# An antibody Fv at the surface of a DjlA-like domain

Target sequence: MKTYLPNSPEAAASILSMFLLGNGDAYDDELDAFDRLRVYPLLGLTRKAFIEVFKTYCDNISDEADESGHIRLIDRERAERLFANVTDRKKRIVISALALDLCKADQQIQEGEMALLKHMLACWGLTLADIESEFVRP

Starting Fv: VH: QVQLVQSGAEVKKPGASVKVSCKAFGYNFDFYFIHWVRQAPGQGLEWVGWIIPLLGVTNYAQKFQGRVTMTRDTSISTAYMELSRLRSDDTAVYYCARNLIGGTWLDIWGQGTMVTVSS VL: DIQMTQSPSSVSASVGDRVTIACRASESIDNFLNWYQQRPGKAPQLLIYAASRLQSGVPSRFSGSGSGTDFTLTINSLQPEDFATYYCQQSYSLFDTFGGGTKLEIK

Predicted complex (target, then binder):
């Protein structure tokens, strides 16, 4: 698994890549929504640079296939390594808000995606109320 | 109370630069884009650009690229817009306005700063 | 750049009238269209966002509709405080643009 500099744009993009894959095959729509909502500049990336991180992430998880050739899209130890690479509270809040939006974009919120979000918040000492107080949509 | 408070009016000669400030109160400055929009006397609104205070990332209207610089100081919740090589048609009221990350609409506006460029 | 065309450029109306203001985008902007009111000598204020959503504190006599390229702001039963200039704004692209404005004057 490639490790980027702590608190880098690429560290944030790797976490979001994990949530994008958790949404299944609809990630192209989410990448387009990111353009409309200006997510890439918010992370300090271009769309092209984000997609390079996403492709790298997909390649790395393919290398983590189990003995049966199965790839775990959501893996607790992988997730915790990614979460540990972002320590800045303001960046954690932005990533959490974007991850929440990704979970909501699936009209039928998947238990695995929501569980991953709750785990991330717990690892970071954040609550949904913390996210809502900073990033409340009207 | 949520508000944006801008610096006072400026009078400049052609060729000079002006730097307008916009101080935020009552909300978390880092998580809102700050846009700059100008309005020449008797004219409509013209978008100049935005800055993301969290990262300092900027995006400028093509018309202003090379003449405008947007900055911020997050420790005092203040955004700045500097316009260089001023000319008479830069005479306008300059507004700052915010938009929440994740949205794209401008919900709170500053009071405006009149910049007059005359010889 | 996405160009925004407002019409009419001005309209005269009486208190109690219903007024509609049109805004057309040069290409589809989905629902990324916002409406602002500017009273004389004041900063603009948000009225409508996402084409049809009413900002908190805005009277229900204001409504917005449309998607794609054609949008409308409607003011039902005009009040004295509604005489102002109205602007649409596309926020679909990285480069926001405003319409030319519609001045609503008392008859």
């Amino acid at each position: 698994m490639k490790t980027y500099l702590p608190n880098s744009p690429e560290a944030a993009a790797s976490i979001l890549s994990m949530f994008l894959l958790g949404n299944g095959d609809a990630y192209d729509d989410e990448l387009d929504a990111f353009d409309r909502l200006r997510v890439y500049p918010l992370l300090g990336l271009t769309r092209k640079a984000f997609i390079e991180v996403f492709k790298t992430y997909c390649d790395n998880i393919s290398d983590e296939a189990d003995e049966s050739g199965h790839i775990r899209l959501i893996d607790r130890e992988r997730a915790e390594r990614l979460f540990a690479n972002v320590t800045d509270r303001k960046k954690r809040i932005v990533i959490s808000a974007l991850a929440l939006d990704l979970c909501k974009a699936d009209q039928q919120i998947q238990e695995g995606e929501m569980a991953l979000l709750k785990h991330m918040l717990a690892c970071w000492g954040l609550t949904l109320a913390d996210i809502e107080s900073e990033f409340v949509r009207p | 109370q949520v508000q944006l408070v801008q610096s006072g009016a400026e009078v400049k000669k052609p060729g000079a630069s002006v730097k307008v400030s916009c101080k935020a109160f009552g909300y978390n400055f880092d998580f809102y884009f700050i846009h700059w929009v100008r309005q020449a006397p008797g004219q409509g609104l013209e978008w100049v650009g935005w800055i993301i205070p969290l990262l300092g990332v900027t995006n400028y209207a093509q018309k202003f690229q090379g003449r405008v610089t947007m900055t911020r100081d997050t420790s005092i919740s203040t955004a700045y817009m500097e316009l260089s090589r001023l000319r008479s048609d830069d005479t306008a009221v300059y507004y700052c306005a915010r938009n929440l990350i994740g949205g794209t609409w401008l919900d709170i506006w500053g009071q405006g700063t009149m910049v007059t460029v005359s010889s | 750049d996405i160009q925004m065309t407002q019409s009419p450029s001005s309209v005269s109306a009486s208190v109690g009238d219903r007024v509609t203001i049109a805004c057309r985008a040069s290409e589809s902007i989905d629902n990324f269209l916002n409406w602002y009111q500017q009273r004389p000598g004041k900063a603009p204020q948000l009225l409508i966002y996402a084409a049809s959503r009413l900002q908190s504190g805005v009277p229900s006599r204001f409504s917005g509709s449309g998607s794609g390229t054609d949008f409308t702001l409607t003011i039902n039963s005009l009040q004295p405080e509604d005489f102002a200039t109205y602007y649409c704004q596309q926020s679909y692209s990285l480069f926001d643009t405003f319409g030319g404005g519609t001045k609503l004057e008392i008859k």

The target was a co-chaperone DjlA N-terminal domain-containing protein from Neisseriales. The starting Fv met it along three stretches: R36 to L43, the helix bearing K90, I93 and V94, and the C-terminal segment from E134 to R137. None of these binders was made or assayed, and all structures and binding effects were computed.

Binder residues carry H: or L: for the heavy or light chain and are numbered sequentially along each, while target residues have no prefix. Each variant was built from, and compared with, the best design so far, called the reference.

## The loops around R38 and K90

The first variant was H:F33V/H:L100Y. H:F33 in CDR-H1 had rested against R38, and H:L100 in CDR-H3 against F135 and R137. What the pair did to predicted binding was weaken it greatly. The variant could not be placed reliably on the target, so its contacts offered no explanation. Valine may have left R38 unsupported, or tyrosine may have crowded the C-terminal segment.

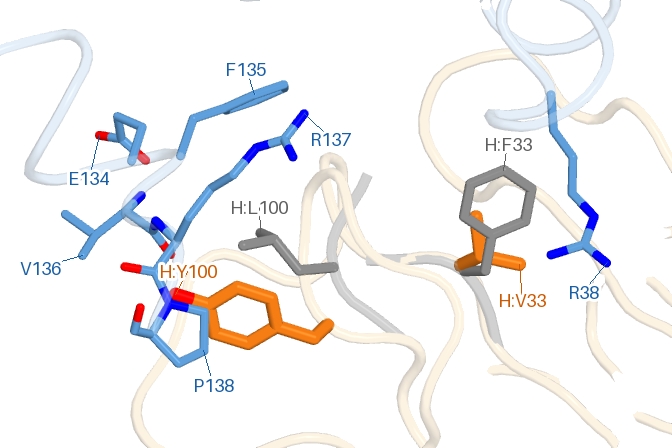
H:F33V/H:L100Y is overlaid on the reference pose, with old side chains in gray, new ones in orange, and target residues R38 and E134 to P138 in blue. Dashes in these pictures mark polar contacts in a single prediction; the text counts only contacts that most of the models share.

H:D30L replaced a CDR-H1 aspartate that lay against K90 and formed a salt bridge with it. When introduced into the reference, it severely impaired modelled binding. No dependable pose emerged. Leucine cannot pair with a lysine's charge, so loss of the salt bridge was the likely cause.

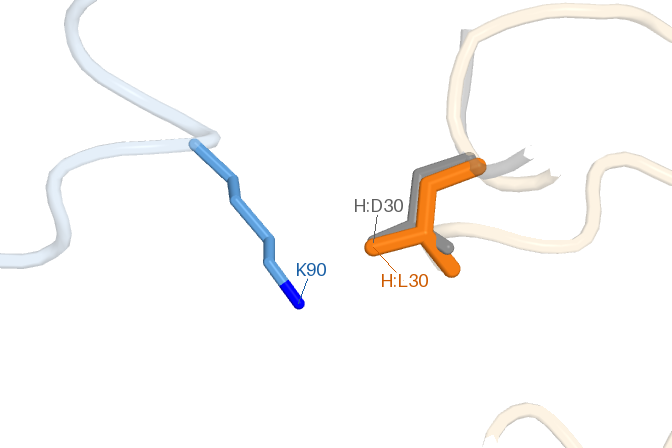
H:D30L is shown with target residue K90.

In H:I52L/L:S91E, the CDR-H2 isoleucine had touched P41 and L42, and the CDR-L3 serine had hydrogen-bonded to R38 through its backbone. What this variant did to computed binding, relative to the reference, was reduce it sharply. Its position on the target was uncertain. Altered branching at H:52 or a longer, charged side chain at L:91 could have spoiled the fit, and the starting design remained the reference.

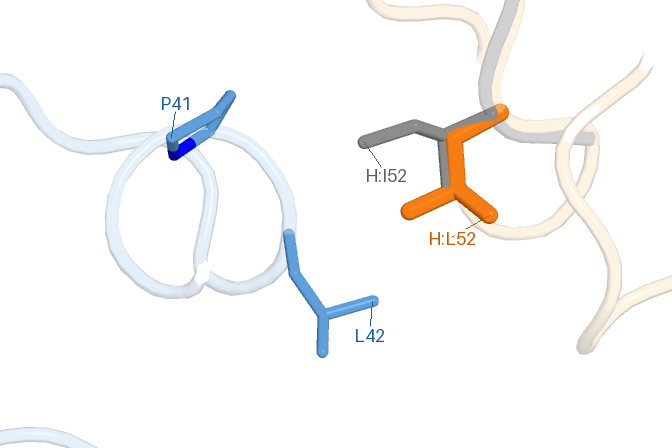
H:I52L is overlaid on the reference pose beside target residues P41 and L42.

## CDR-H3 and the light-chain edge

H:G102L added a side chain to a CDR-H3 glycine whose backbone had hydrogen-bonded to R137. With this edit acquired, the complex was predicted to be far more stable, and the variant became the reference. The leucine reached L37, A97 and L98, while L:Y49 gained contact with P138. Covering this nonpolar patch, which glycine had no side chain to fill, probably outweighed the lost hydrogen bond.

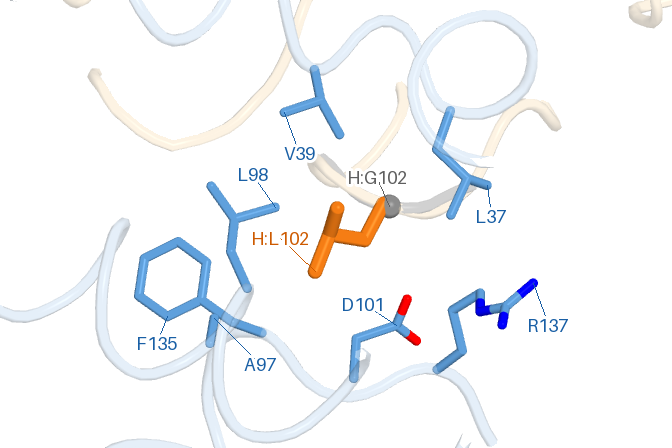
H:G102L is shown among target residues L37, V39, A97, L98, D101, F135 and R137.

L:D30E/L:S93G changed a CDR-L1 aspartate with no lasting target contact and a CDR-L3 serine whose backbone bonded to R38. Once both edits were made, the modelled interaction was strengthened, and both were carried forward. L:E30 lay along R36 in a salt bridge, L:G93 only grazed R38, and L:F32 gained L37. H:W105 and L:Y49 left P138, and L:Y92 lost a backbone hydrogen bond to R36. Glutamate's longer reach may have helped, but neither edit was tried alone.

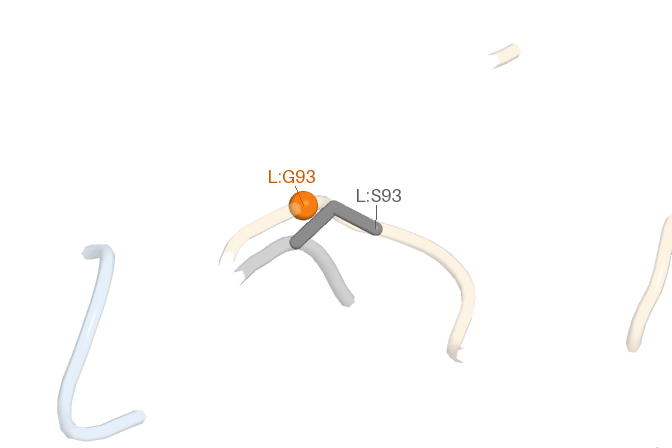
L:S93G is shown with no target residue near enough to be drawn.

## The heavy-chain loops near F135 and P41

In H:Y32H/H:T104A, the tyrosine had brushed F135 and the threonine had leaned on R38. In summary, the pair was a large predicted setback. H:H32 hydrogen-bonded to the E134 backbone, whereas H:A104 made no persistent contact. H:L102 picked up L37 and H:W105 picked up R38, but H:I52 lost P41, H:L100 lost F135 and L:E30 no longer lay against R36. The smaller side chains may have let neighbouring loops shift, at a cost the new bond could not repay.

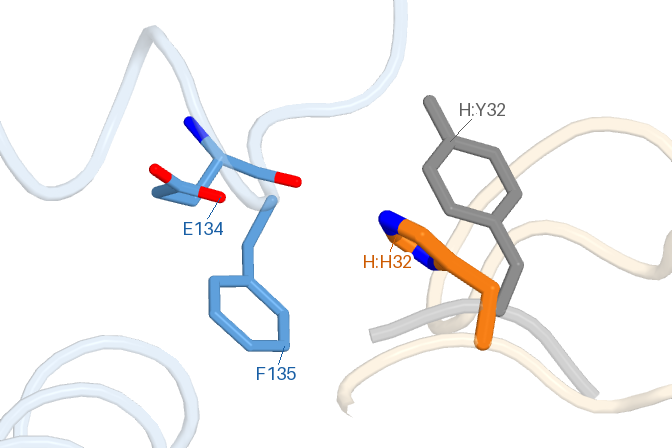
H:Y32H is shown with target residues E134 and F135.

H:L55D/H:V57T altered CDR-H2, where the leucine had sat against L43 and the valine against P41. What the edits did to expected binding was weaken it. H:D55 merely skimmed P41 and G44, and H:T57 kept only a light touch on P41, although H:I101 gained V94. Reduced nonpolar contact was a plausible cause, but the share of each edit was unresolved.

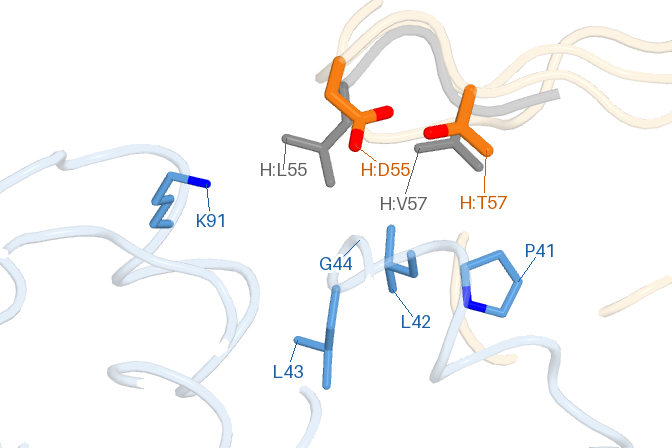
H:L55D/H:V57T is shown with target residues P41 to G44 and K91.

In H:F31W/H:Y32L, the phenylalanine had nestled among K90, I93, V94, E134 and F135, with the tyrosine just reaching F135. When introduced together, the edits greatly impaired predicted binding. H:W31 kept those neighbours except F135, and H:L32 grazed E134. H:I101 left L42 for E134 and formed backbone-to-backbone hydrogen bonds with E134 and V136, while H:L55 lost L43 and H:L100 lost F135. CDR-H3 appeared to have rearranged at the expense of hydrophobic contact.

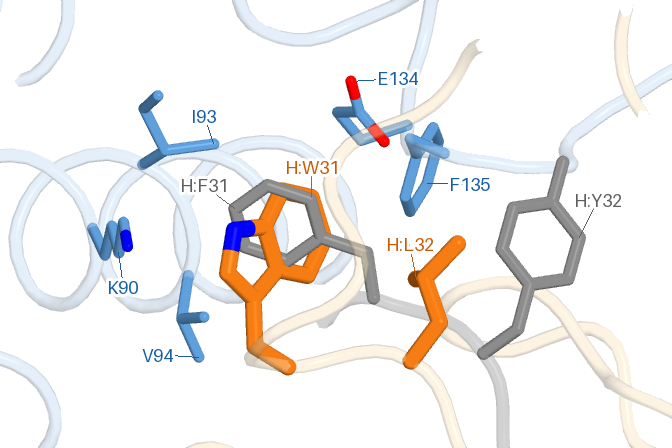
H:F31W/H:Y32L is shown with target residues K90, I93, V94, E134 and F135.

H:L55N exchanged the leucine resting on L43 for an amide of similar size. What this variant did to computed binding was improve it, and it became the reference. The asparagine hydrogen-bonded to the backbone of P41 and L42, and H:I101 gained V94. Helix ends expose backbone groups, which probably made a compact polar residue a better match here than leucine.

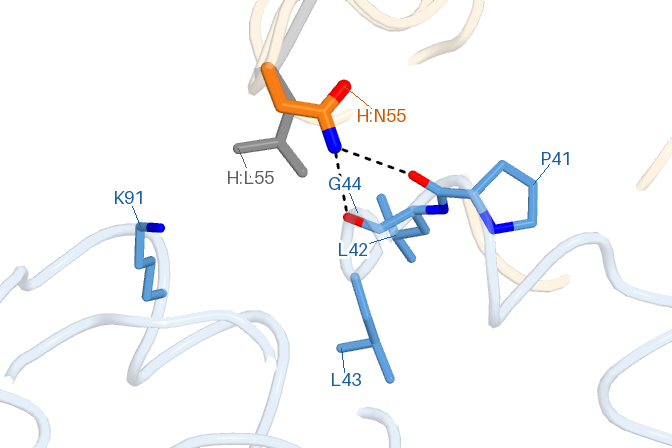
H:L55N is shown beside target residues P41 to G44 and K91.

H:N55Y/H:L102D replaced that backbone-bonded asparagine along with the leucine covering A97 and L98. With these edits acquired, the complex was expected to be far less stable. H:Y55 spread over P9, L42, L43, G44 and K91, H:D102 formed a salt bridge with R137, and H:L54 lost K90. Given the effect of H:G102L, uncovering the nonpolar patch was a likely cost, though the bulky tyrosine could also have contributed.

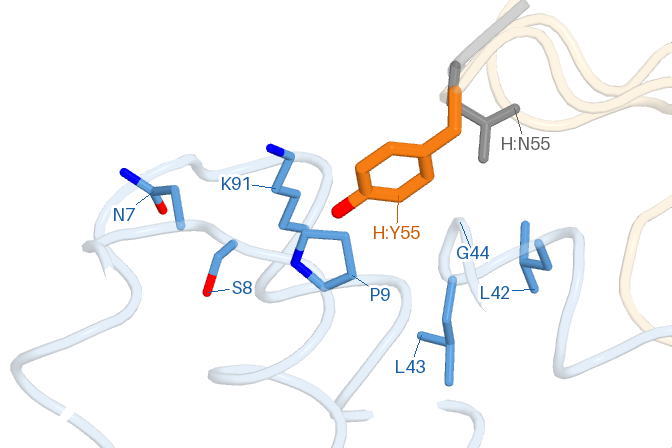
H:N55Y is shown with target residues N7 to P9, L42 to G44 and K91.

## The R38 pocket and the K90 helix

L:S91A removed the hydroxyl from a serine that held R38 through its backbone. Once the edit was made, the predicted interaction was essentially preserved, and the reference kept serine. Alanine made the same hydrogen bond, suggesting that the main chain mattered more than the hydroxyl.

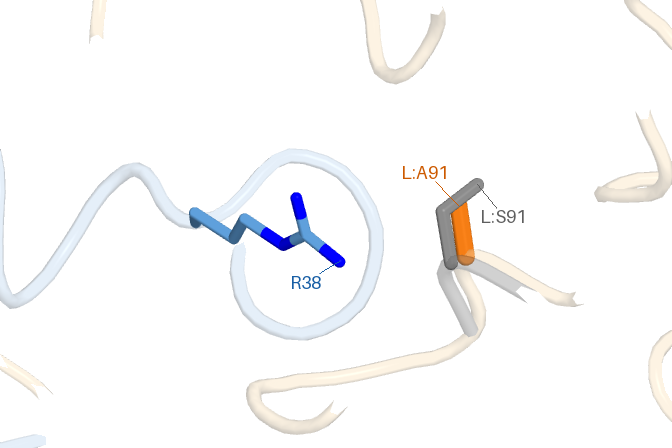
L:S91A is shown with target residue R38.

H:F31Y added a hydroxyl to the ring lying among K90, I93, V94, E134 and F135. The predicted result, in short, was a neutral change, and it was not adopted. Tyrosine kept all these contacts and hydrogen-bonded to E134, while H:N28 gained a bond to the E134 backbone. The new bonds perhaps only replaced those the same groups would have made with water.

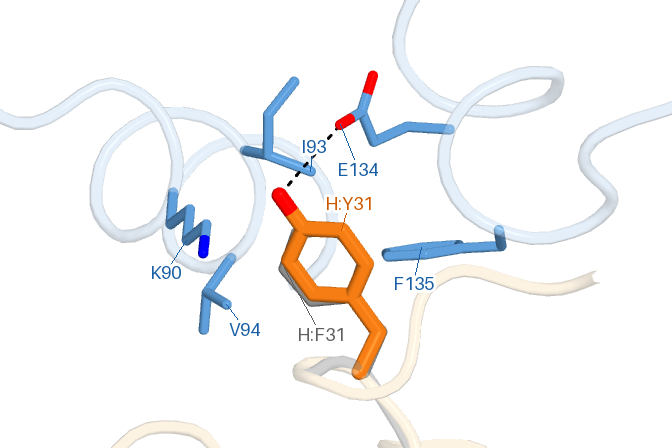
H:F31Y is shown among target residues K90, I93, V94, E134 and F135.

In H:H35W/H:T104D, the histidine had lightly touched R38, and the threonine by then only brushed R36 and R38. What the pair did to modelled binding was weaken it severely. H:W35 pressed against R38, but H:D104 found no stable partner on the target. H:N28 lost its bond to E134, H:I101 lost V94 and L:F32 lost L37. Crowding by tryptophan or an unpaired charge may have disturbed the interface.

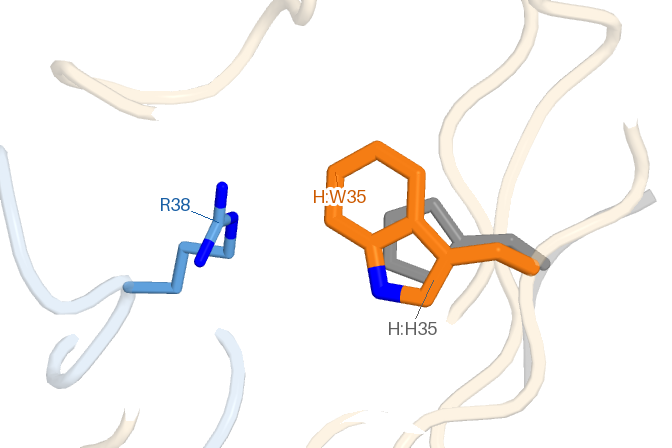
H:H35W is shown with target residue R38.

H:F31W alone enlarged the ring that sat between the K90 helix and E134 and F135. When introduced into the reference, it had no appreciable effect on predicted binding and was not retained. Tryptophan lay against K90, I93, V94 and F135 and hydrogen-bonded to E134, while H:N28 lost its E134 bond and H:I101 lost V94. This tolerance pointed to H:Y32L, or the combination, as the trouble in H:F31W/H:Y32L, although the reference had since changed at H:55.

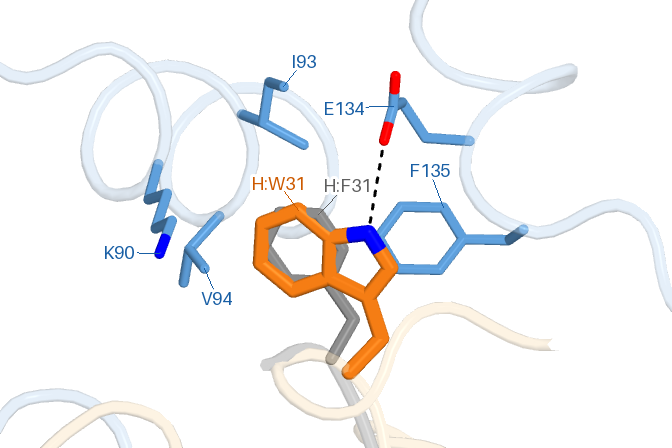
H:F31W is shown among target residues K90, I93, V94, E134 and F135.

## The rim beside L42 and F135

H:N55D/H:L100K put charges in place of the asparagine bonded to the P41 and L42 backbone and the leucine resting on F135. What this variant did to computed binding was essentially nothing, and the reference stood. H:D55 only skimmed P41, L42 and G44, while H:K100 still lay on F135, presumably through its aliphatic stem. H:Y32 settled onto F135, and H:I101 lost V94. Unless the edits offset each other, compact polarity mattered more at H:55 than particular hydrogen bonds, which cast suspicion on H:V57T in H:L55D/H:V57T.

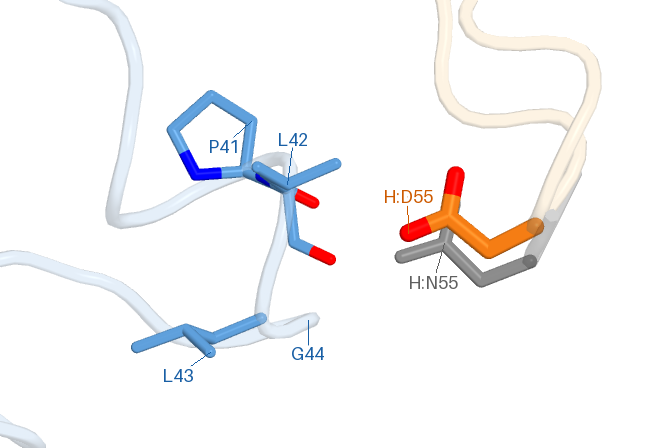
H:N55D is shown with target residues P41 to G44.

## The interface as a whole

The best design carried H:L55N/H:G102L/L:D30E/L:S93G and was predicted to bind far better than the start. Its interface was modelled with confidence. In that model the L:G93 backbone bonded to R38, but the salt bridge from L:E30 to R36 was not among the steady contacts.

Final Fv: VH: QVQLVQSGAEVKKPGASVKVSCKAFGYNFDFYFIHWVRQAPGQGLEWVGWIIPLNGVTNYAQKFQGRVTMTRDTSISTAYMELSRLRSDDTAVYYCARNLILGTWLDIWGQGTMVTVSS VL: DIQMTQSPSSVSASVGDRVTIACRASESIENFLNWYQQRPGKAPQLLIYAASRLQSGVPSRFSGSGSGTDFTLTINSLQPEDFATYYCQQSYGLFDTFGGGTKLEIK

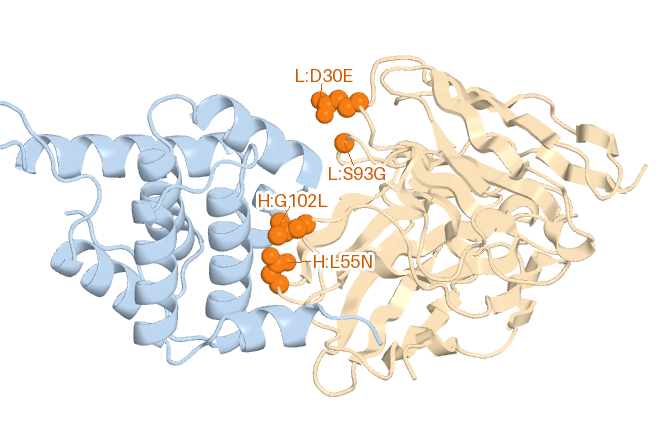
The final complex is shown with the target in pale blue, the binder in pale orange and the side chains that differ from the start as orange spheres.

The predictions favored a hydrophobic centre: leucine at H:102 over A97 and L98, H:I101 against L42, V94 and F135, and an aromatic ring at H:31, where phenylalanine, tyrosine and tryptophan served about equally. Around it they favored an acidic residue at H:30 facing K90 and a compact polar one at H:55 beside the P41 and L42 backbone. R38 was held by the rings of H:F33 and H:W50, the charge of L:D96 and the CDR-L3 backbone, with either serine or alanine at L:91.

The predictions argued against a nonpolar replacement for H:D30. On the less certain evidence of paired edits, they also disfavored charge at H:102 or L:91, added bulk at H:35, and replacement of H:Y32, H:F33, H:I52, H:V57 or H:T104. New hydrogen bonds and salt bridges did not by themselves assure a predicted gain, especially where hydrophobic contact was lost with them.